# Side-chain substitutions in a minibinder against a bacterial ABM domain-containing protein

The starting design is a 77-residue minibinder that lays three helices against its target, an ABM domain-containing protein from bacteria.

Target sequence: MSAAFPGQDRAKHMGELKRGDERWEVYIEMQPDAEGSGAAMPGAPTGRGGPVRGRLHFVSGERHRTTSWIFLEWSEREIQDRFGEFSAVELWHFVEALDG

Starting binder sequence: LNKDGFQLSEEEEKEYEEFKRKYPTRERRYLAVMLGFYKRQKKRYEEMAKDEKNREKYEELVRRVSAGIEELEKALA

Structure prediction before any mutation:
Amino acid sequence: MSAAFPGQDRAKHMGELKRGDERWEVYIEMQPDAEGSGAAMPGAPTGRGGPVRGRLHFVSGERHRTTSWIFLEWSEREIQDRFGEFSAVELWHFVEALDG
Amino acid sequence: LNKDGFQLSEEEEKEYEEFKRKYPTRERRYLAVMLGFYKRQKKRYEEMAKDEKNREKYEELVRRVSAGIEELEKALA
Repeated sequence: MSAAFPGQDRAKHMGELKRGDERWEVYIEMQPDAEGSGAAMPGAPTGRGGPVRGRLHFVSGERHRTTSWIFLEWSEREIQDRFGEFSAVELWHFVEALDG
Repeated sequence: LNKDGFQLSEEEEKEYEEFKRKYPTRERRYLAVMLGFYKRQKKRYEEMAKDEKNREKYEELVRRVSAGIEELEKALA
């Protein structure tokens, strides 16, 4: 199965937005934040303590929309908790505002 | 959290359309949503920073989100 977007192997499927006939699958892509994690020195046993950044992907058929790196937390779980605080209205504003 | 199959209520549809009138371009709507989110995050990071165990970690996040807020407010001015 080919990926729906670059980075899907680093992304978690969070759910689906529906509005009339319009339907978008939502994913969170998460990775170590380069600015924070890039400060780790080679050989340092604690270099993996840096923050994690996240962005949203919205997929509808062949259409794909992506936010900037809007999440910055100290763990992937915290990013998922912050995603859970968005209302459906807020998520629809992201979908409508993005190109794709 | 609870996004699977969600439908907007009549009130939410009205709220959604009113937001689009206030920010008529797609770019400005994105910036406005981001600004609101960043302001909420800054408040949370500041609260987390009150615990001395977390202070350094969350003061860093405050600095980073504050820079983002400044840029977003400038773009929306």

Binder helix 2 runs through the middle of the interface, where its Y30, V33, M34 and F37 cover a hydrophobic surface that includes target I70, F71, F86 and F94. On one side, helix 1 lies against target V89, W92 and H93. On the other, helix 3 meets target L72 and W74.

All structures and effects described here come from computation, not from experiment. Each variant makes one substitution in the incumbent, the best design so far, and is compared with it.

## 1. R26K

The R26K variant's affinity for the target is estimated to be close to that of the starting design. In binder helix 2, R26 forms a salt bridge with target D99 and hydrogen bonds to the backbone of target E96 and L98, but also sits near the positive target R65. Lysine keeps only a contact with target A97. Those polar bonds may be dispensable, or their loss may be offset by less repulsion. R26 stays.

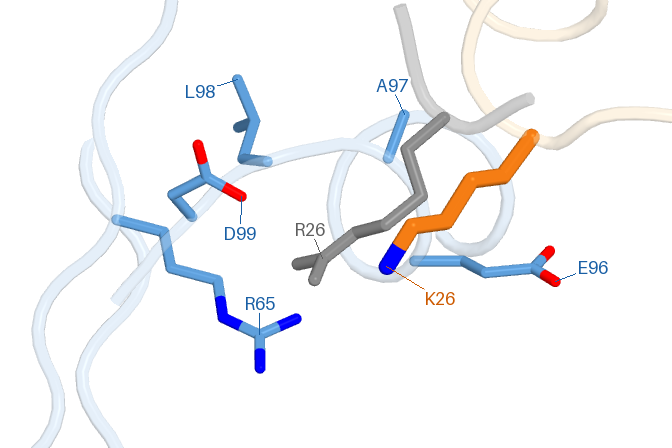
R26K, with the old side chain in gray, the new one in orange, and target R65, E96, A97, L98 and D99 in blue. Throughout, dashed lines are the polar contacts of just the one model drawn; some don't hold up in repeat predictions, and the text doesn't count them.

## 2. F37Y

With F37Y, the predicted association with the target seems to hold. Either ring at this helix 2 position rests against target F71 and F86, and in the variant binder L1 also reaches target F83. The site apparently accommodates the added hydroxyl without profiting from it, and F37 is retained.

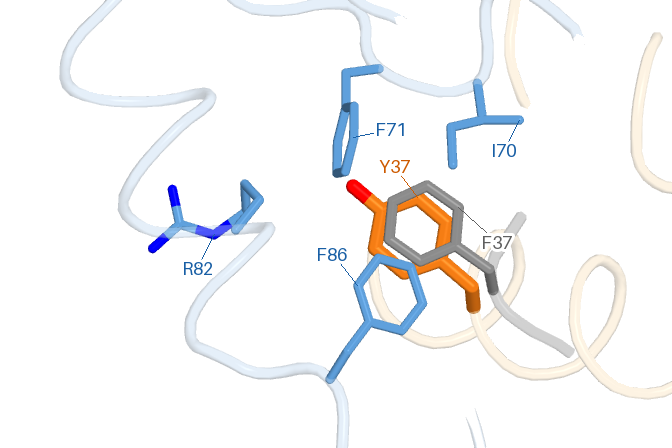
F37Y beside target I70, F71, R82 and F86.

## 3. R29L

The R29L variant's predicted affinity rises far above the incumbent's. In helix 2, R29 only grazes target E96, whereas leucine settles against target H93, E96 and A97. Elsewhere, binder L1 gains target F83, binder E15 meets target V89, and binder Y16 adds a backbone hydrogen bond with target H93.

A compact nonpolar side chain probably covers this face of the target helix better than a long charged one, which is costly to remove from water. R29L is carried forward.

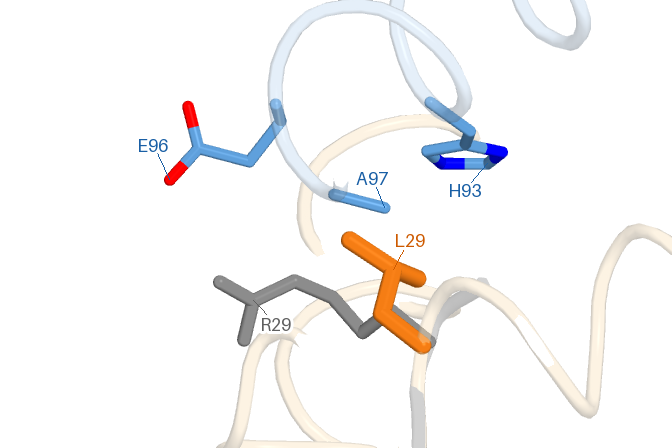
R29L with target H93, E96 and A97.

## 4. V33K

Carrying V33K, the modelled complex appears less stable than the incumbent. V33, one turn along helix 2 from L29, touches target H93 and F94. Lysine keeps only the histidine contact, and binder L1, Y16 and R64 lose interactions too. A charged group is likely a poor neighbour for the target's phenylalanine ring, and valine stays.

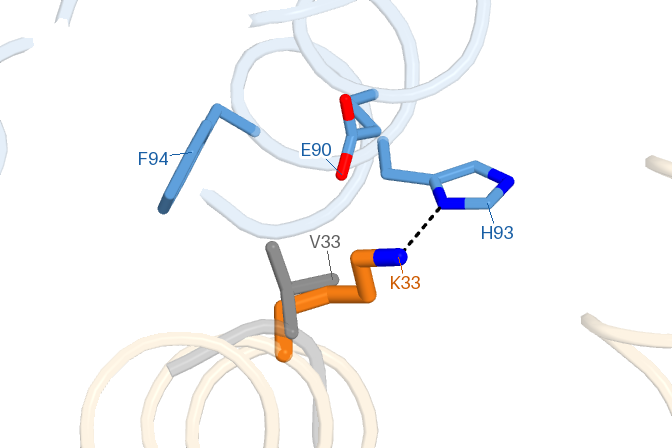
V33K near target E90, H93 and F94.

## 5. Y38L

The Y38L variant's affinity is estimated to be far lower than the incumbent's. Y38 in helix 2 merely brushes target W69 and I70, and leucine still brushes I70, so the direct contacts do not explain so large a drop. Binder L1, Y16 and R64 lose interactions with target F83, H93 and E35, respectively, which may mean that the ring helps set the binder's overall fit. Y38 is kept.

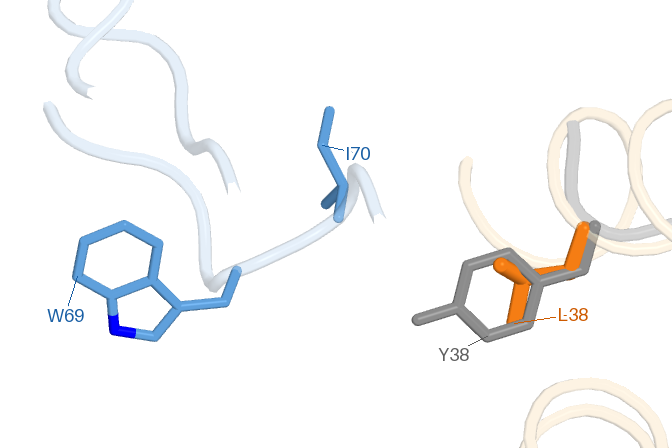
Y38L next to target W69 and I70.

## 6. E15K

With E15K, the computed association seems unchanged. The helix 1 glutamate leans on target V89 without forming a salt bridge, while lysine makes only a glancing contact with target H93. Tolerance of a charge reversal suggests that this position contributes little. The incumbent stands.

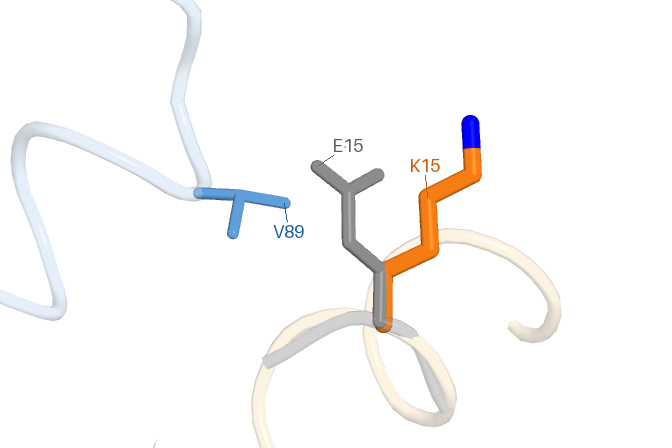
E15K shown with target V89.

## 7. R44K

The R44K variant's predicted affinity probably stays level with the incumbent's. R44 in helix 2 pairs with target E73 while lying against the like-charged target R82. Lysine remains beside R82 but pairs with target E85 instead. Binder Y45 gains packing against target E73, and binder R64 loses its bridge to target E35. These exchanges seem to balance, and R44 remains.

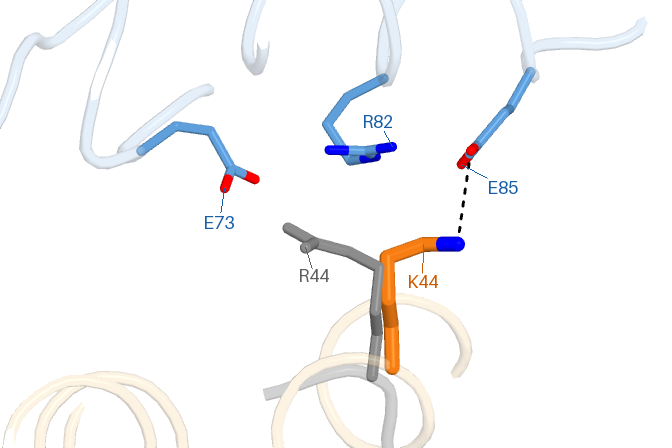
R44K among target E73, R82 and E85.

## 8. Y16E

Carrying Y16E, the complex is predicted to be less stable than the incumbent. In helix 1, Y16 spreads across target R19, W92 and H93. Glutamate forms a salt bridge with target R19, but gives up the ring's packing and sits near the negative target E96. Binder E13 and E17 also lose their own bridges to target R19, so the new ion pair seems poor compensation. Tyrosine stays.

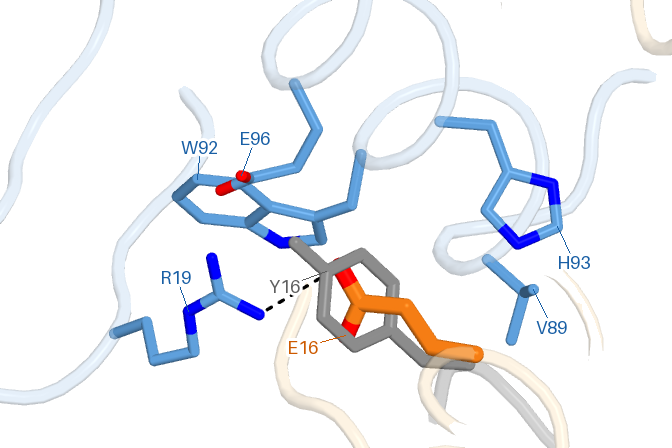
Y16E with target R19, W92, H93 and E96.

## 9. L1V

The L1V variant's affinity is estimated to be about the same as the incumbent's. At the tip of the binder's N-terminal loop, leucine contacts target G15 and F83, while valine contacts target M14 and G15. A chain end can plausibly settle in several equivalent ways. The substitution is not adopted.

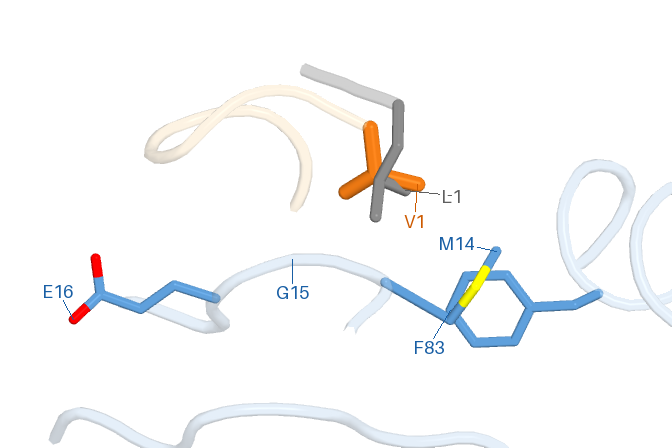
L1V near target M14, G15, E16 and F83.

## 10. R44Y

With R44Y, the modelled association seems to hold. Tyrosine gives up the salt bridge to target E73, but replaces a like-charge encounter with target R82 by a hydrogen bond. Binder G5 gains a backbone hydrogen bond to target E16, while binder Y45 and K57 lose bonds to target E73 and W74. Together with R44K, this suggests that position 44 does not depend on its bridge to E73. The incumbent is unchanged.

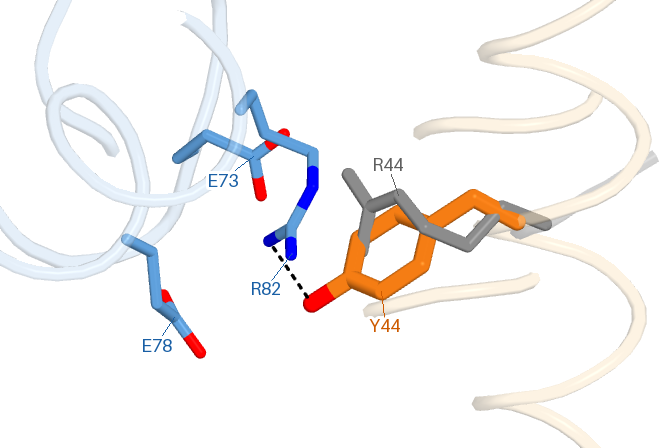
R44Y beside target E73, E78 and R82.

## 11. Y30F

The Y30F variant's predicted affinity sinks far below the incumbent's. Y30 in helix 2 nestles among target T67, F94, A97 and L98, and hydrogen bonds to both the backbone and side chain of target S68. Phenylalanine keeps the hydrophobic contacts but loses T67 and the bonds to S68. Binder Y16 also loses its backbone bond with target H93.

Because the two residues differ only by a hydroxyl, that group probably anchors helix 2 to the target loop. Y30 is retained.

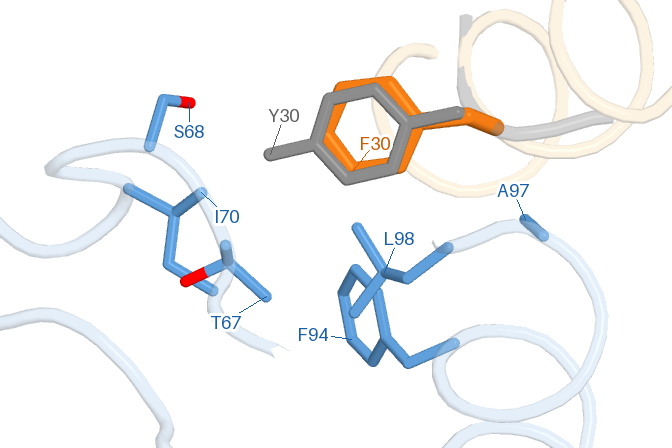
Y30F among target T67, S68, F94, A97 and L98.

## 12. K20Q

Carrying K20Q, the computed complex appears less stable than the incumbent. K20 in helix 1 lies along target E96 and forms a salt bridge with it, whereas neutral glutamine only skims target H93 and E96. Binder Y16 loses its backbone bond with target H93, and binder E17 its bridge to target R19. The positive charge likely helps hold helix 1 in place, and lysine stays.

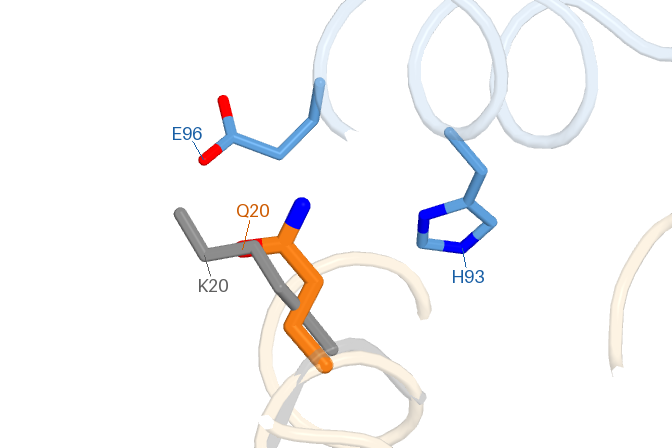
K20Q with target H93 and E96.

## 13. M34V

The M34V variant's affinity is estimated to be higher than the incumbent's. Both side chains at this helix 2 position contact target I70 and F94, so a change of partners does not explain the gain. However, binder Y38 now rests against target I70, while binder L1 leaves target F83. The shorter, less flexible valine may let the neighbouring ring fit more closely. M34V joins R29L in the incumbent.

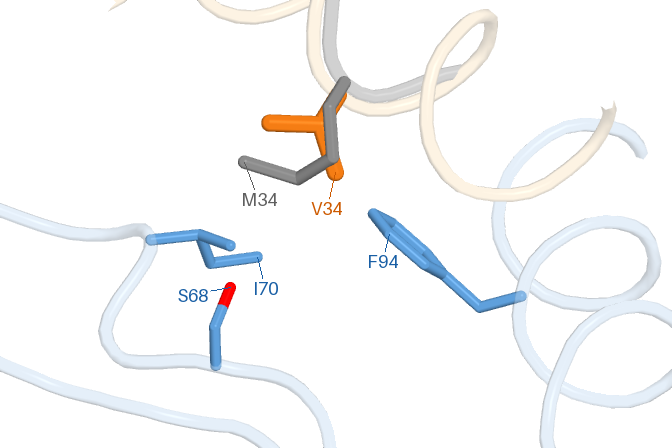
M34V near target S68, I70 and F94.

## 14. Y38E

With Y38E, the predicted association seems to deteriorate. The tyrosine lies against target I70, but glutamate finds no lasting partner, and a new hydrogen bond from binder Y16 to target E96 does not make up the difference. Since leucine also fares poorly here, the position probably prefers a large aromatic ring. Y38 stays.

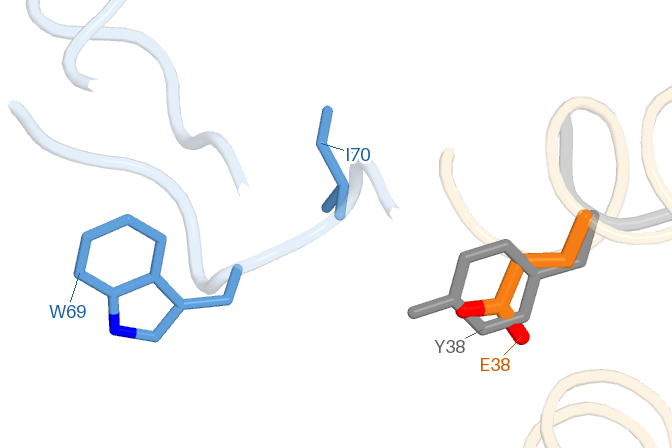
Y38E beside target W69 and I70.

## 15. Y30M

The Y30M variant's affinity is expected to fall far below the incumbent's. Methionine still reaches target A97 and L98, but loses target T67 and F94 and the hydrogen bonds to target S68. Binder V34 also parts from target F94. As with phenylalanine, hydrophobic bulk alone seems unable to replace a ring that presents a hydroxyl to the target loop. Tyrosine is kept.

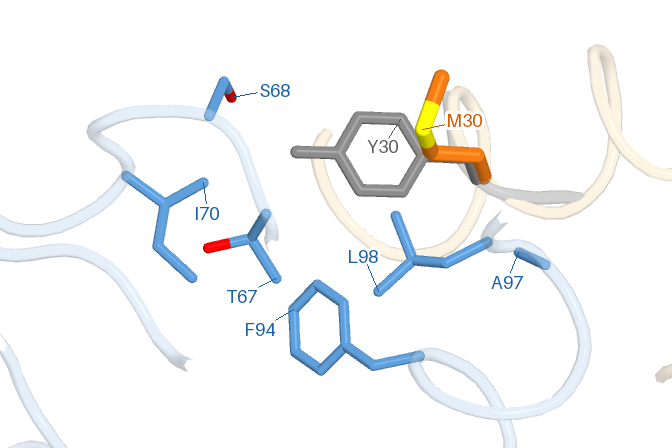
Y30M with target T67, S68, F94, A97 and L98.

## 16. R26E

Carrying R26E, the modelled complex appears less stable than the incumbent. Glutamate preserves the contact with target A97, but loses the hydrogen bond to the backbone of target E96 and puts a negative charge near target D99. Binder F6 also loses target A88. Lysine gives up the salt bridge to D99 at no evident cost, so repulsion is the likelier cause here. R26 remains.

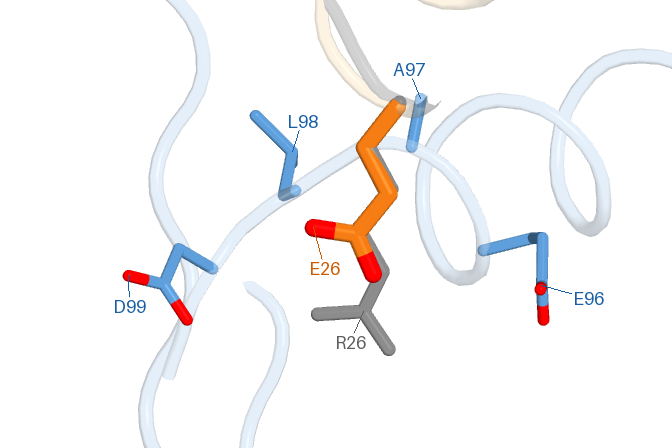
R26E near target E96, A97, L98 and D99.

## The final design and what the target wants

The best design carries R29L and M34V. It is predicted to bind far better than the starting design, and its interface is modelled with confidence.

Final binder sequence: LNKDGFQLSEEEEKEYEEFKRKYPTRERLYLAVVLGFYKRQKKRYEEMAKDEKNREKYEELVRRVSAGIEELEKALA

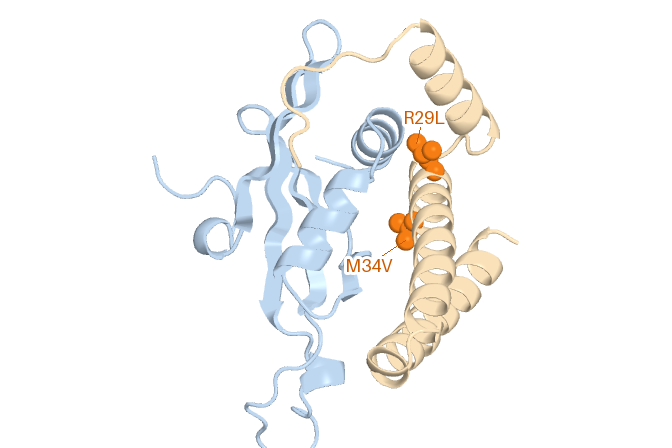
The final complex, with the target in pale blue, the binder in pale orange, and the substituted side chains L29 and V34 as orange spheres.

The predictions favor an interface built around binder helix 2. Position 30 calls for tyrosine, with its ring against target F94 and its hydroxyl at target S68. Compact nonpolar residues suit its neighbours: leucine at 29 over target E96 and A97, valine at 33 against target H93 and F94, and valine at 34 against target I70 and F94. Tyrosine is preferred at 38, and either phenylalanine or tyrosine serves at 37.

On binder helix 1, the predictions favor tyrosine at 16, spanning target R19, W92 and H93, and lysine at 20, opposite target E96. Binder positions 1, 15 and 44 tolerate the alternatives tried, and 26 accepts arginine or lysine.

The choices to avoid are a long positive side chain at binder position 29 or 33, loss of the hydroxyl at 30, loss of the ring at 16 or 38, and loss of the charge at 20. Glutamate at 16 or 26, facing the target's acidic E96 and D99, is also predicted to weaken binding.